The starting design was a 93-residue helical minibinder that laid its first and third helices against a largely helical surface of a bacterial bAvd-like domain-containing protein. All structures and binding effects described here were computed, and however plausible, they remain unmeasured predictions.

Target sequence: MAQYNHLPIFQLTYQLTLEIHRATHQFPREYKYTLGQKLKEIVFDVLDMIVEANSSEVKTEILEEARLKLERLRIHLRLANDLEILGLKRYEAFNRTLEEISKQLSGWLEWSKKKSG

Starting binder sequence: HEEEDEEKIEEALEKLESQMENIIDMLADDFEEKEKKKLRKFLKKWIKKVRKEAKKSKGKSLDERKKILQKMFAKFMKEAKELSKKLQAELAQ

This is the structural model for those sequences.
Amino acid sequence: MAQYNHLPIFQLTYQLTLEIHRATHQFPREYKYTLGQKLKEIVFDVLDMIVEANSSEVKTEILEEARLKLERLRIHLRLANDLEILGLKRYEAFNRTLEEISKQLSGWLEWSKKKSG
Amino acid sequence: HEEEDEEKIEEALEKLESQMENIIDMLADDFEEKEKKKLRKFLKKWIKKVRKEAKKSKGKSLDERKKILQKMFAKFMKEAKELSKKLQAELAQ
Repeated sequence: MAQYNHLPIFQLTYQLTLEIHRATHQFPREYKYTLGQKLKEIVFDVLDMIVEANSSEVKTEILEEARLKLERLRIHLRLANDLEILGLKRYEAFNRTLEEISKQLSGWLEWSKKKSG
Repeated sequence: HEEEDEEKIEEALEKLESQMENIIDMLADDFEEKEKKKLRKFLKKWIKKVRKEAKKSKGKSLDERKKILQKMFAKFMKEAKELSKKLQAELAQ
């Protein structure tokens, strides 16, 4: 693996995955298996795509898919906060992490496109 | 240099094993003890597999060995996801 170019994005997304699972455990029952399950599915998919991209030689398509999934995650987290299921402090922490992941994903995608030509 | 590489591989293995354990614990949270046992057995098998591959990769560069571990983690993630889906389907019966 190339050294640190993509390590921070994995660590950020890995930690986000764990934190979202913990947060959804605290959701009221009526949201736990709907919005909560959706949040867990989306973030796990993003993590899986980052892991696959890190182990793949051709990365552009999977990174583009990961970016789209990250946006869907952002929308669902905002919904959870708007519904007052996810507290403001936790939502703001998640959003800061999402912004950092998004920056690194965009940089990685740009770099990947240059390599592909 | 070989001893230094082995120390770095051991550190990578310990971190990888901790990550695999956390993933399994997270997936197991949705299940009862019977399904949790299947997930823990899966984890135990994968830990052995990863350590076996790390040992077999002796003589390769540090970068090559780390890439092998990354590919194994990617496969672990996909298989863990599939096992979780299978267990959820069995509960629906």

On binder helix 1, Q19, I23 and M26 covered a target patch formed by F10, Y14, T17, L18, H21 and F44. Binder N22 and D29 hydrogen-bonded to target Y14 and H25, respectively, and binder D30 paired with target K40. On helix 3, F73 and M77 met target F10, F44, L47, D48 and V51, while binder K78 and K81 formed salt bridges with the target's acidic D45, D48 and E52. Each variant was compared with its parent, the best design up to that point. All mutations were in the binder.

M77W replaced the helix 3 methionine that lay against target F44, L47 and D48. The model expected binding to fall. The tryptophan added contact with target V51 and a hydrogen bond to D48, but the binder shifted, its I23 left target F44, and its K78 lost its salt bridges. The large ring probably fitted only at its neighbors' expense.

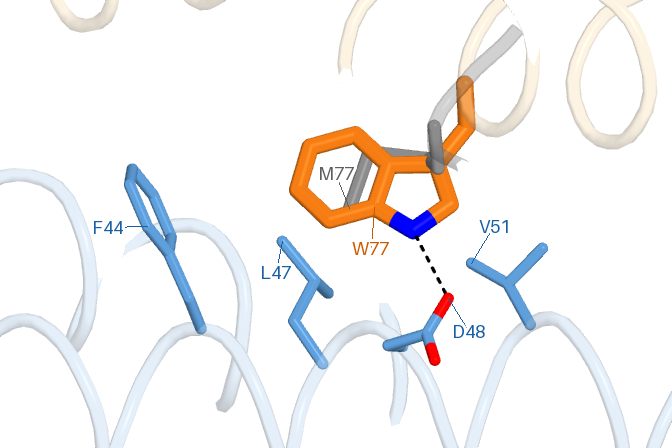
M77W beside target F44, L47, D48 and V51, with the old side chain in gray, the new one in orange and target residues in blue. The close-ups each come from a single predicted structure, whose polar contacts are dashed; the text follows the consensus of the predictions, so the two can differ.

M26L+M77L changed the helix 1 methionine touching target T17, L18, H21 and F44, together with the one at position 77. The variant was predicted to bind more loosely than the parent. L26 retained only target H21, L77 exchanged D48 for V51, and binder K78 lost its bridge to D48. Shorter, branched leucine may lack methionine's reach, although neither mutation was tested alone.

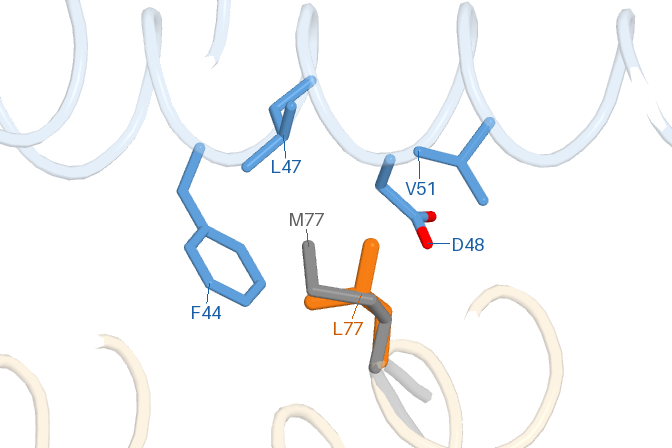
M77L with target F44, L47, D48 and V51.

Q19I altered a helix 1 glutamine that rested on target F10 and Y14. Given this mutation, the binder was predicted to bind far better, and the variant became the parent. Isoleucine touched the same rings, while binder I23 lost contact with Y14. The gain therefore probably came from chemistry, since a nonpolar side chain is less costly to bury against aromatic rings than an amide.

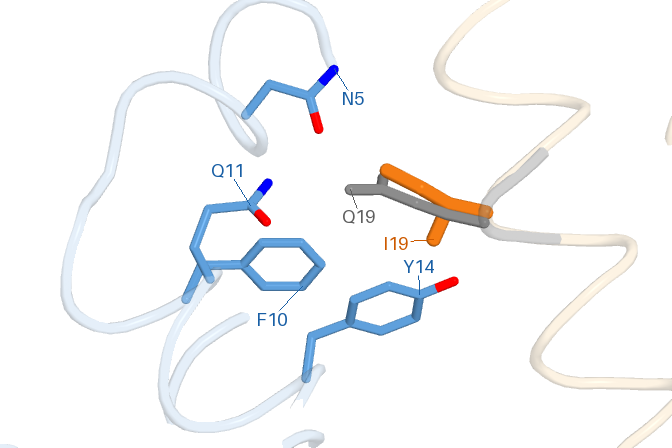
Q19I with target N5, F10, Q11 and Y14.

D30N+K78V+Q88Y changed D30, which paired with target K40; K78, which paired with target D48 and E52; and Q88, which grazed target Q37. The combination was classed as strongly reducing predicted affinity. N30 touched target Y33 and hydrogen-bonded to Q37 and K40, Y88 also bonded to Q37, and V78 only brushed D48. The neutral contacts apparently did not compensate for the lost salt bridges, though the individual effects were not separated.

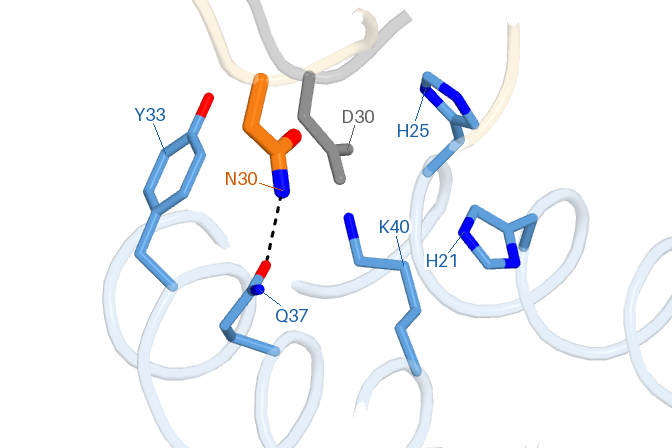
D30N with target H21, H25, Y33, Q37 and K40.

A74I enlarged a helix 3 alanine that had only slight contact with target V51 and S55. With this mutation, modelled binding was much poorer. Isoleucine settled against V51, but binder M77, which touched V51 in this parent, lost that contact. The space beside position 74 was probably too tight for a branched side chain.

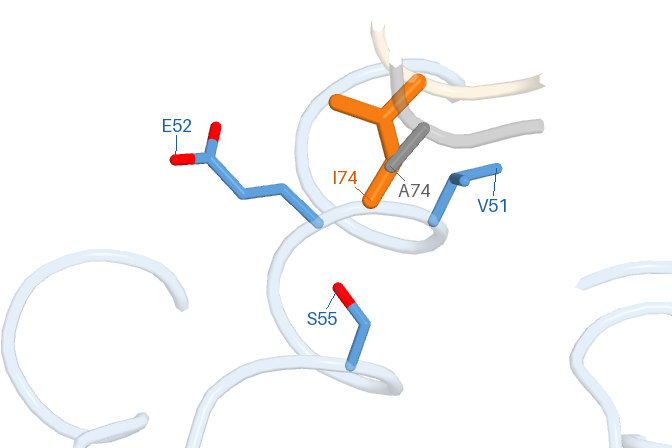
A74I with target V51, E52 and S55.

K81F replaced a helix 3 lysine that lay across target F44 and, in this parent, bridged to both D45 and D48. Its computed effect on binding was strongly unfavorable. Phenylalanine kept the F44 contact but could not pair with the aspartates. Lysine seemed to suit this site by offering a hydrocarbon stem to the ring and a positive tip to the acids.

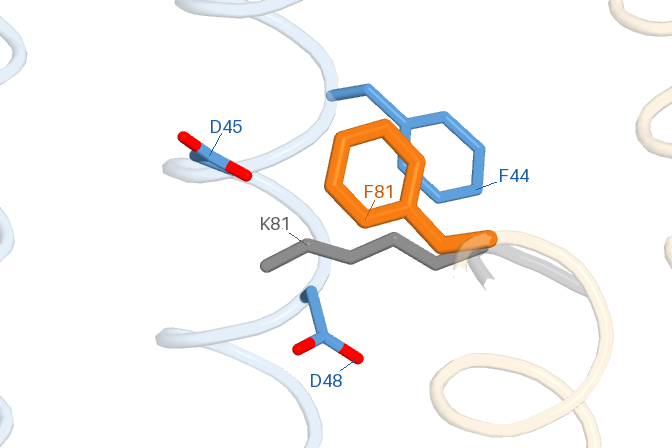
K81F with target F44, D45 and D48.

I19W+D30Y+A74V altered the isoleucine on target F10 and Y14, the aspartate paired with target K40, and the alanine near target V51 and S55. The model expected binding to drop sharply. The binder could not be placed reliably, so no new contacts could be assigned. Added bulk and the loss of D30's charge were possible causes, but no single mutation could be blamed.

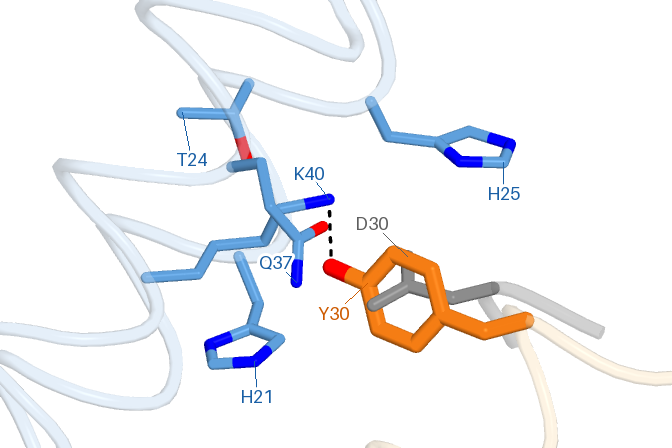
D30Y with target H21, T24, H25, Q37 and K40.

I19Y+K66Y changed the same isoleucine and a helix 3 lysine that touched target Q3. The resulting binder was predicted to be tighter than the parent, and both mutations were carried forward. Y19 kept target F10 and Y14 and added a hydrogen bond to Q11, while Y66 remained against Q3. Tyrosine at position 19 plausibly combined a nonpolar face with a useful hydroxyl, but Y66 may also have contributed.

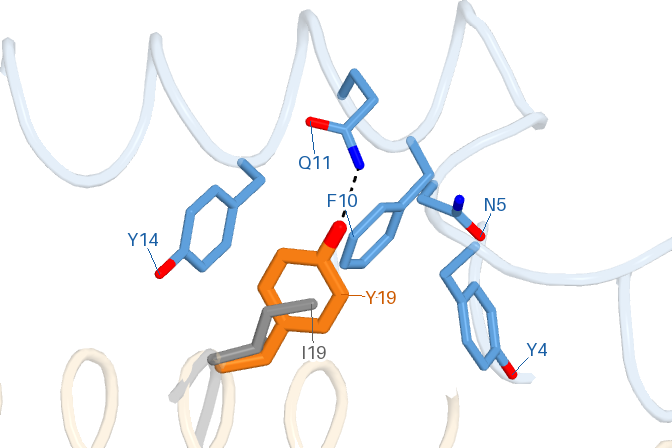
I19Y with target Y4, N5, F10, Q11 and Y14.

L27T replaced a helix 1 leucine at the fringe of target F44. Given this mutation, the binder was expected to bind less well. Threonine made no persistent contact with the target. So small a change in contacts explained little, although leucine may have supported the binder's own packing, and threonine is less favorable in helices.

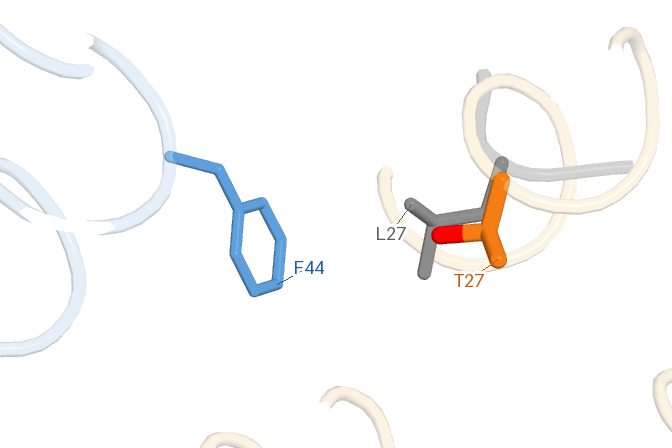
L27T with target F44.

K81E reversed the charge of the lysine that touched target F44 and paired with D45 and D48. It was classed as reducing predicted affinity. Glutamate still touched F44, and binder Y19 gained contact with target Y4, but the new negative charge sat close to both aspartates. Repulsion in place of attraction was the likely cost, although charge alone did not explain why phenylalanine had carried the larger penalty.

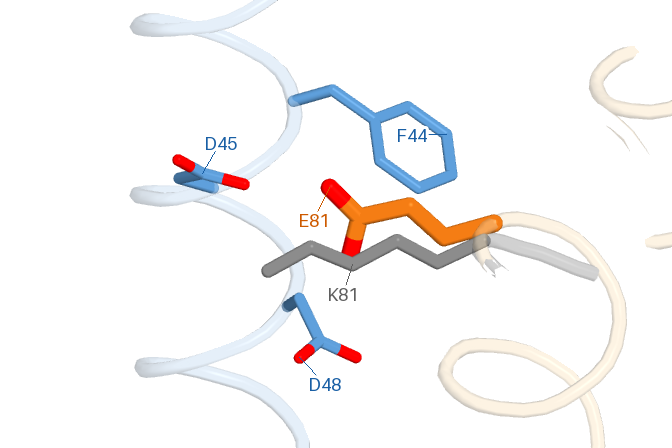
K81E with target F44, D45 and D48.

A74F+M77F changed the alanine near target V51 and S55 and the methionine spanning target F44, L47, D48 and V51. With both mutations, computed binding was much poorer. F77 kept the methionine's partners and F74 reached target V51 and N54. Other contacts formed, including a salt bridge from binder D29 to target K40, but binder Y66 left target Q3 and binder F73 left V51. The adjacent rings may have crowded helix 3, showing that new contacts need not mean a better fit.

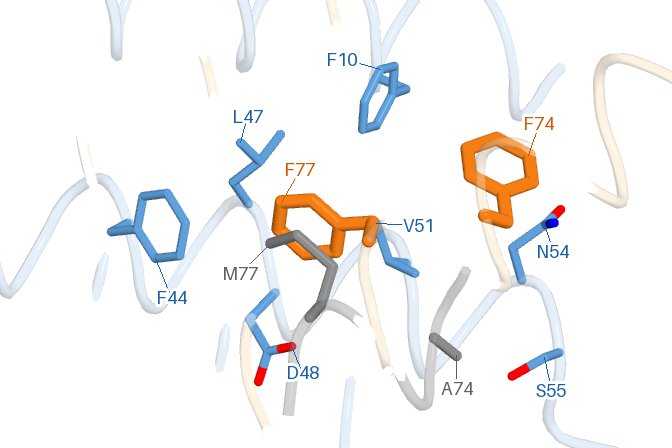
A74F+M77F with target F10, F44, L47, D48, V51, N54 and S55.

D30L replaced only the helix 1 aspartate that paired with target K40. The predicted effect was strongly unfavorable. Leucine merely skimmed target Q37, and binder M26 lost contact with target F44. Together with the earlier combinations that removed D30, this suggested that the salt bridge helped hold this end of helix 1 in place.

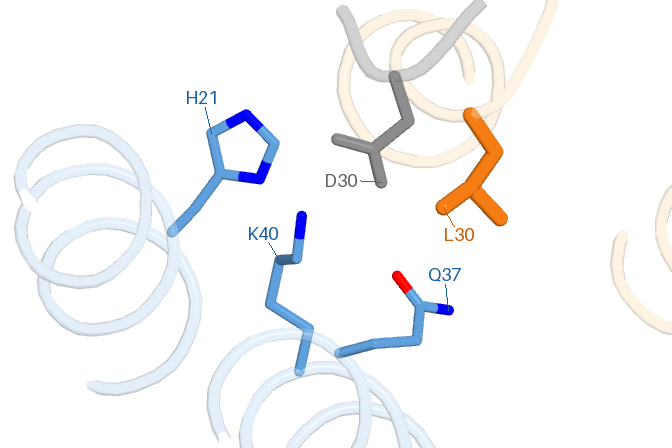
D30L with target H21, Q37 and K40.

K81V shortened the lysine that contacted target F44, D45 and D48. The model expected binding to fall steeply. Valine had no lasting target contact, and binder M77 also lost F44. Binder K85 picked up target D45, binder L27 reached F44 and binder Y19 met target Y4, evidently without making up the loss. Every replacement tested at position 81 had removed the positive charge, and valine probably lacked the necessary length as well.

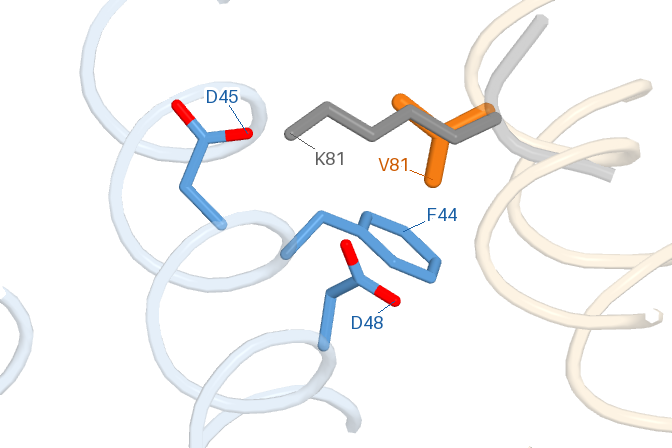
K81V with target F44, D45 and D48.

M77W was then evaluated in the parent carrying Y19 and Y66, where the methionine touched target F44, L47, D48 and V51. The variant was predicted to bind far more loosely than the parent. This time no dependable binding arrangement emerged. The result agreed with the earlier inference that a rigid indole fitted this site less well than flexible methionine.

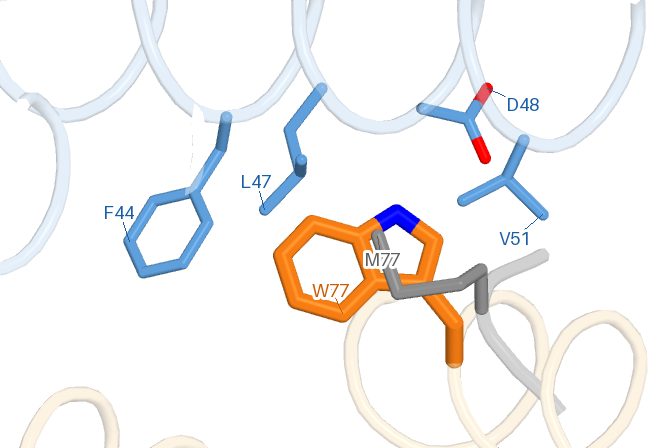
M77W with target F44, L47, D48 and V51.

D63E+Q70A+S84N changed three helix 3 residues, of which only Q70 made steady contact with the target, lying against Y4 in this parent. Given these mutations, the binder was predicted to bind better, and all three were carried forward. A70 touched target M1 and Y4 and made a backbone hydrogen bond to Y4. Binder Y66 gained a hydrogen bond to target Q3, while binder D29 lost its bond to target H25. Alanine may have let the target's N-terminal segment approach more closely. E63 and N84 stayed off the interface, but indirect contributions could not be excluded.

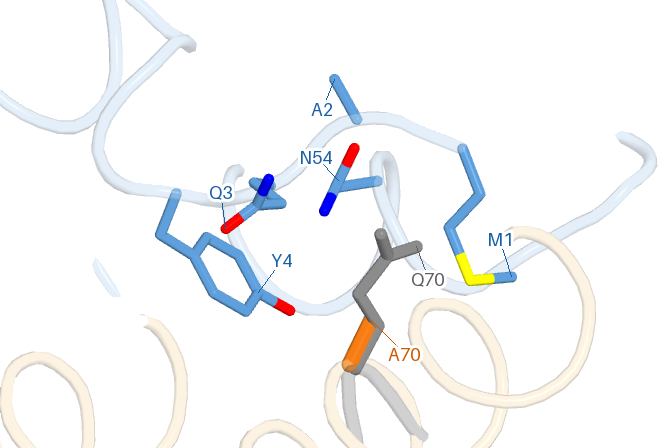
Q70A with target M1, A2, Q3, Y4 and N54.

K15E+D29Q altered two helix 1 residues that touched target N5 and H25, respectively. The pair was classed as roughly neutral for predicted affinity, and the parent was retained. E15 added a hydrogen bond to N5, Q29 drew back from H25, and binder A70 lost its backbone bond to target Y4. These small gains and losses may have cancelled.

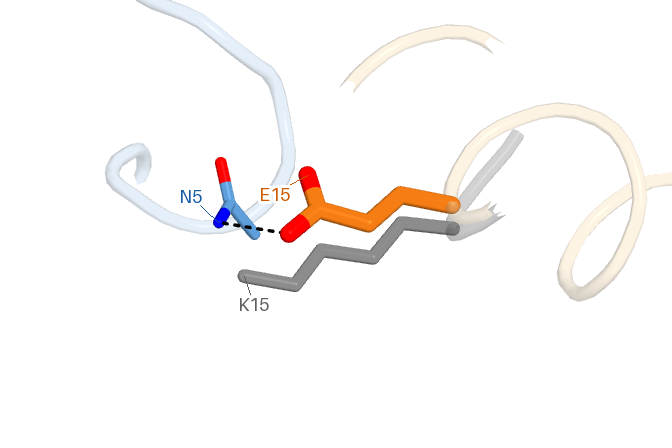
K15E with target N5.

K15E alone changed the lysine beside target N5 while leaving D29 intact. Modelled binding was comparable, and the parent again stayed. E15 and binder Y19 both hydrogen-bonded to N5, but binder Y66 lost its bond to target Q3. The uncharged asparagine appeared to tolerate either charge nearby.

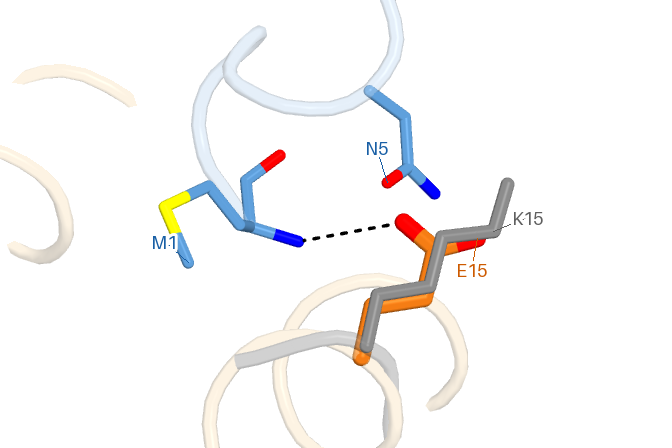
K15E with target M1 and N5.

The best design overall carried Q19Y+D63E+K66Y+Q70A+S84N. It was predicted to bind far better than the starting design, and its interface was modelled with confidence.

Final binder sequence: HEEEDEEKIEEALEKLESYMENIIDMLADDFEEKEKKKLRKFLKKWIKKVRKEAKKSKGKSLEERYKILAKMFAKFMKEAKELNKKLQAELAQ

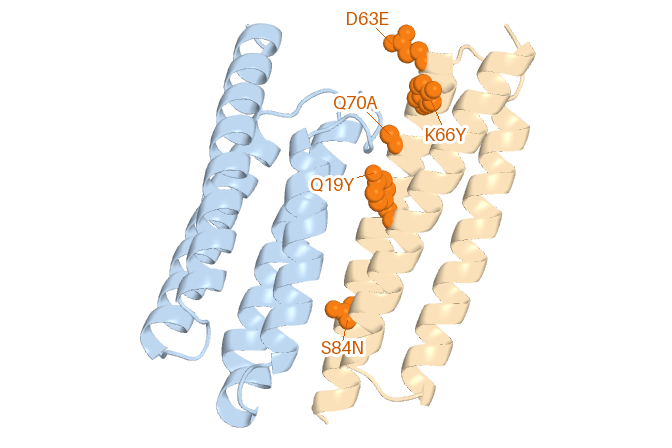
The final complex, with the target in pale blue, the binder in pale orange and side chains that differ from the start as orange spheres.

Against this target, the predictions favored a nonpolar center flanked by complementary charges. Binder position 19 did best with isoleucine or, alongside Y66, tyrosine against target F10 and Y14. Flexible methionines at 26 and 77 suited the surface around target F44, supported by L27 and by the untested I23 and F73. An acid was favored at binder position 30, opposite target K40, and a long, positive side chain at 81, opposite target D45 and D48. Y66 and a small residue at 70 suited the target's N-terminal segment, though both were tested only in combinations, and position 15 accepted either lysine or glutamate. The predictions argued against enlarging A74, placing bulky rings at 77, or giving up the charges at 30 and 81, even where the replacement made new contacts.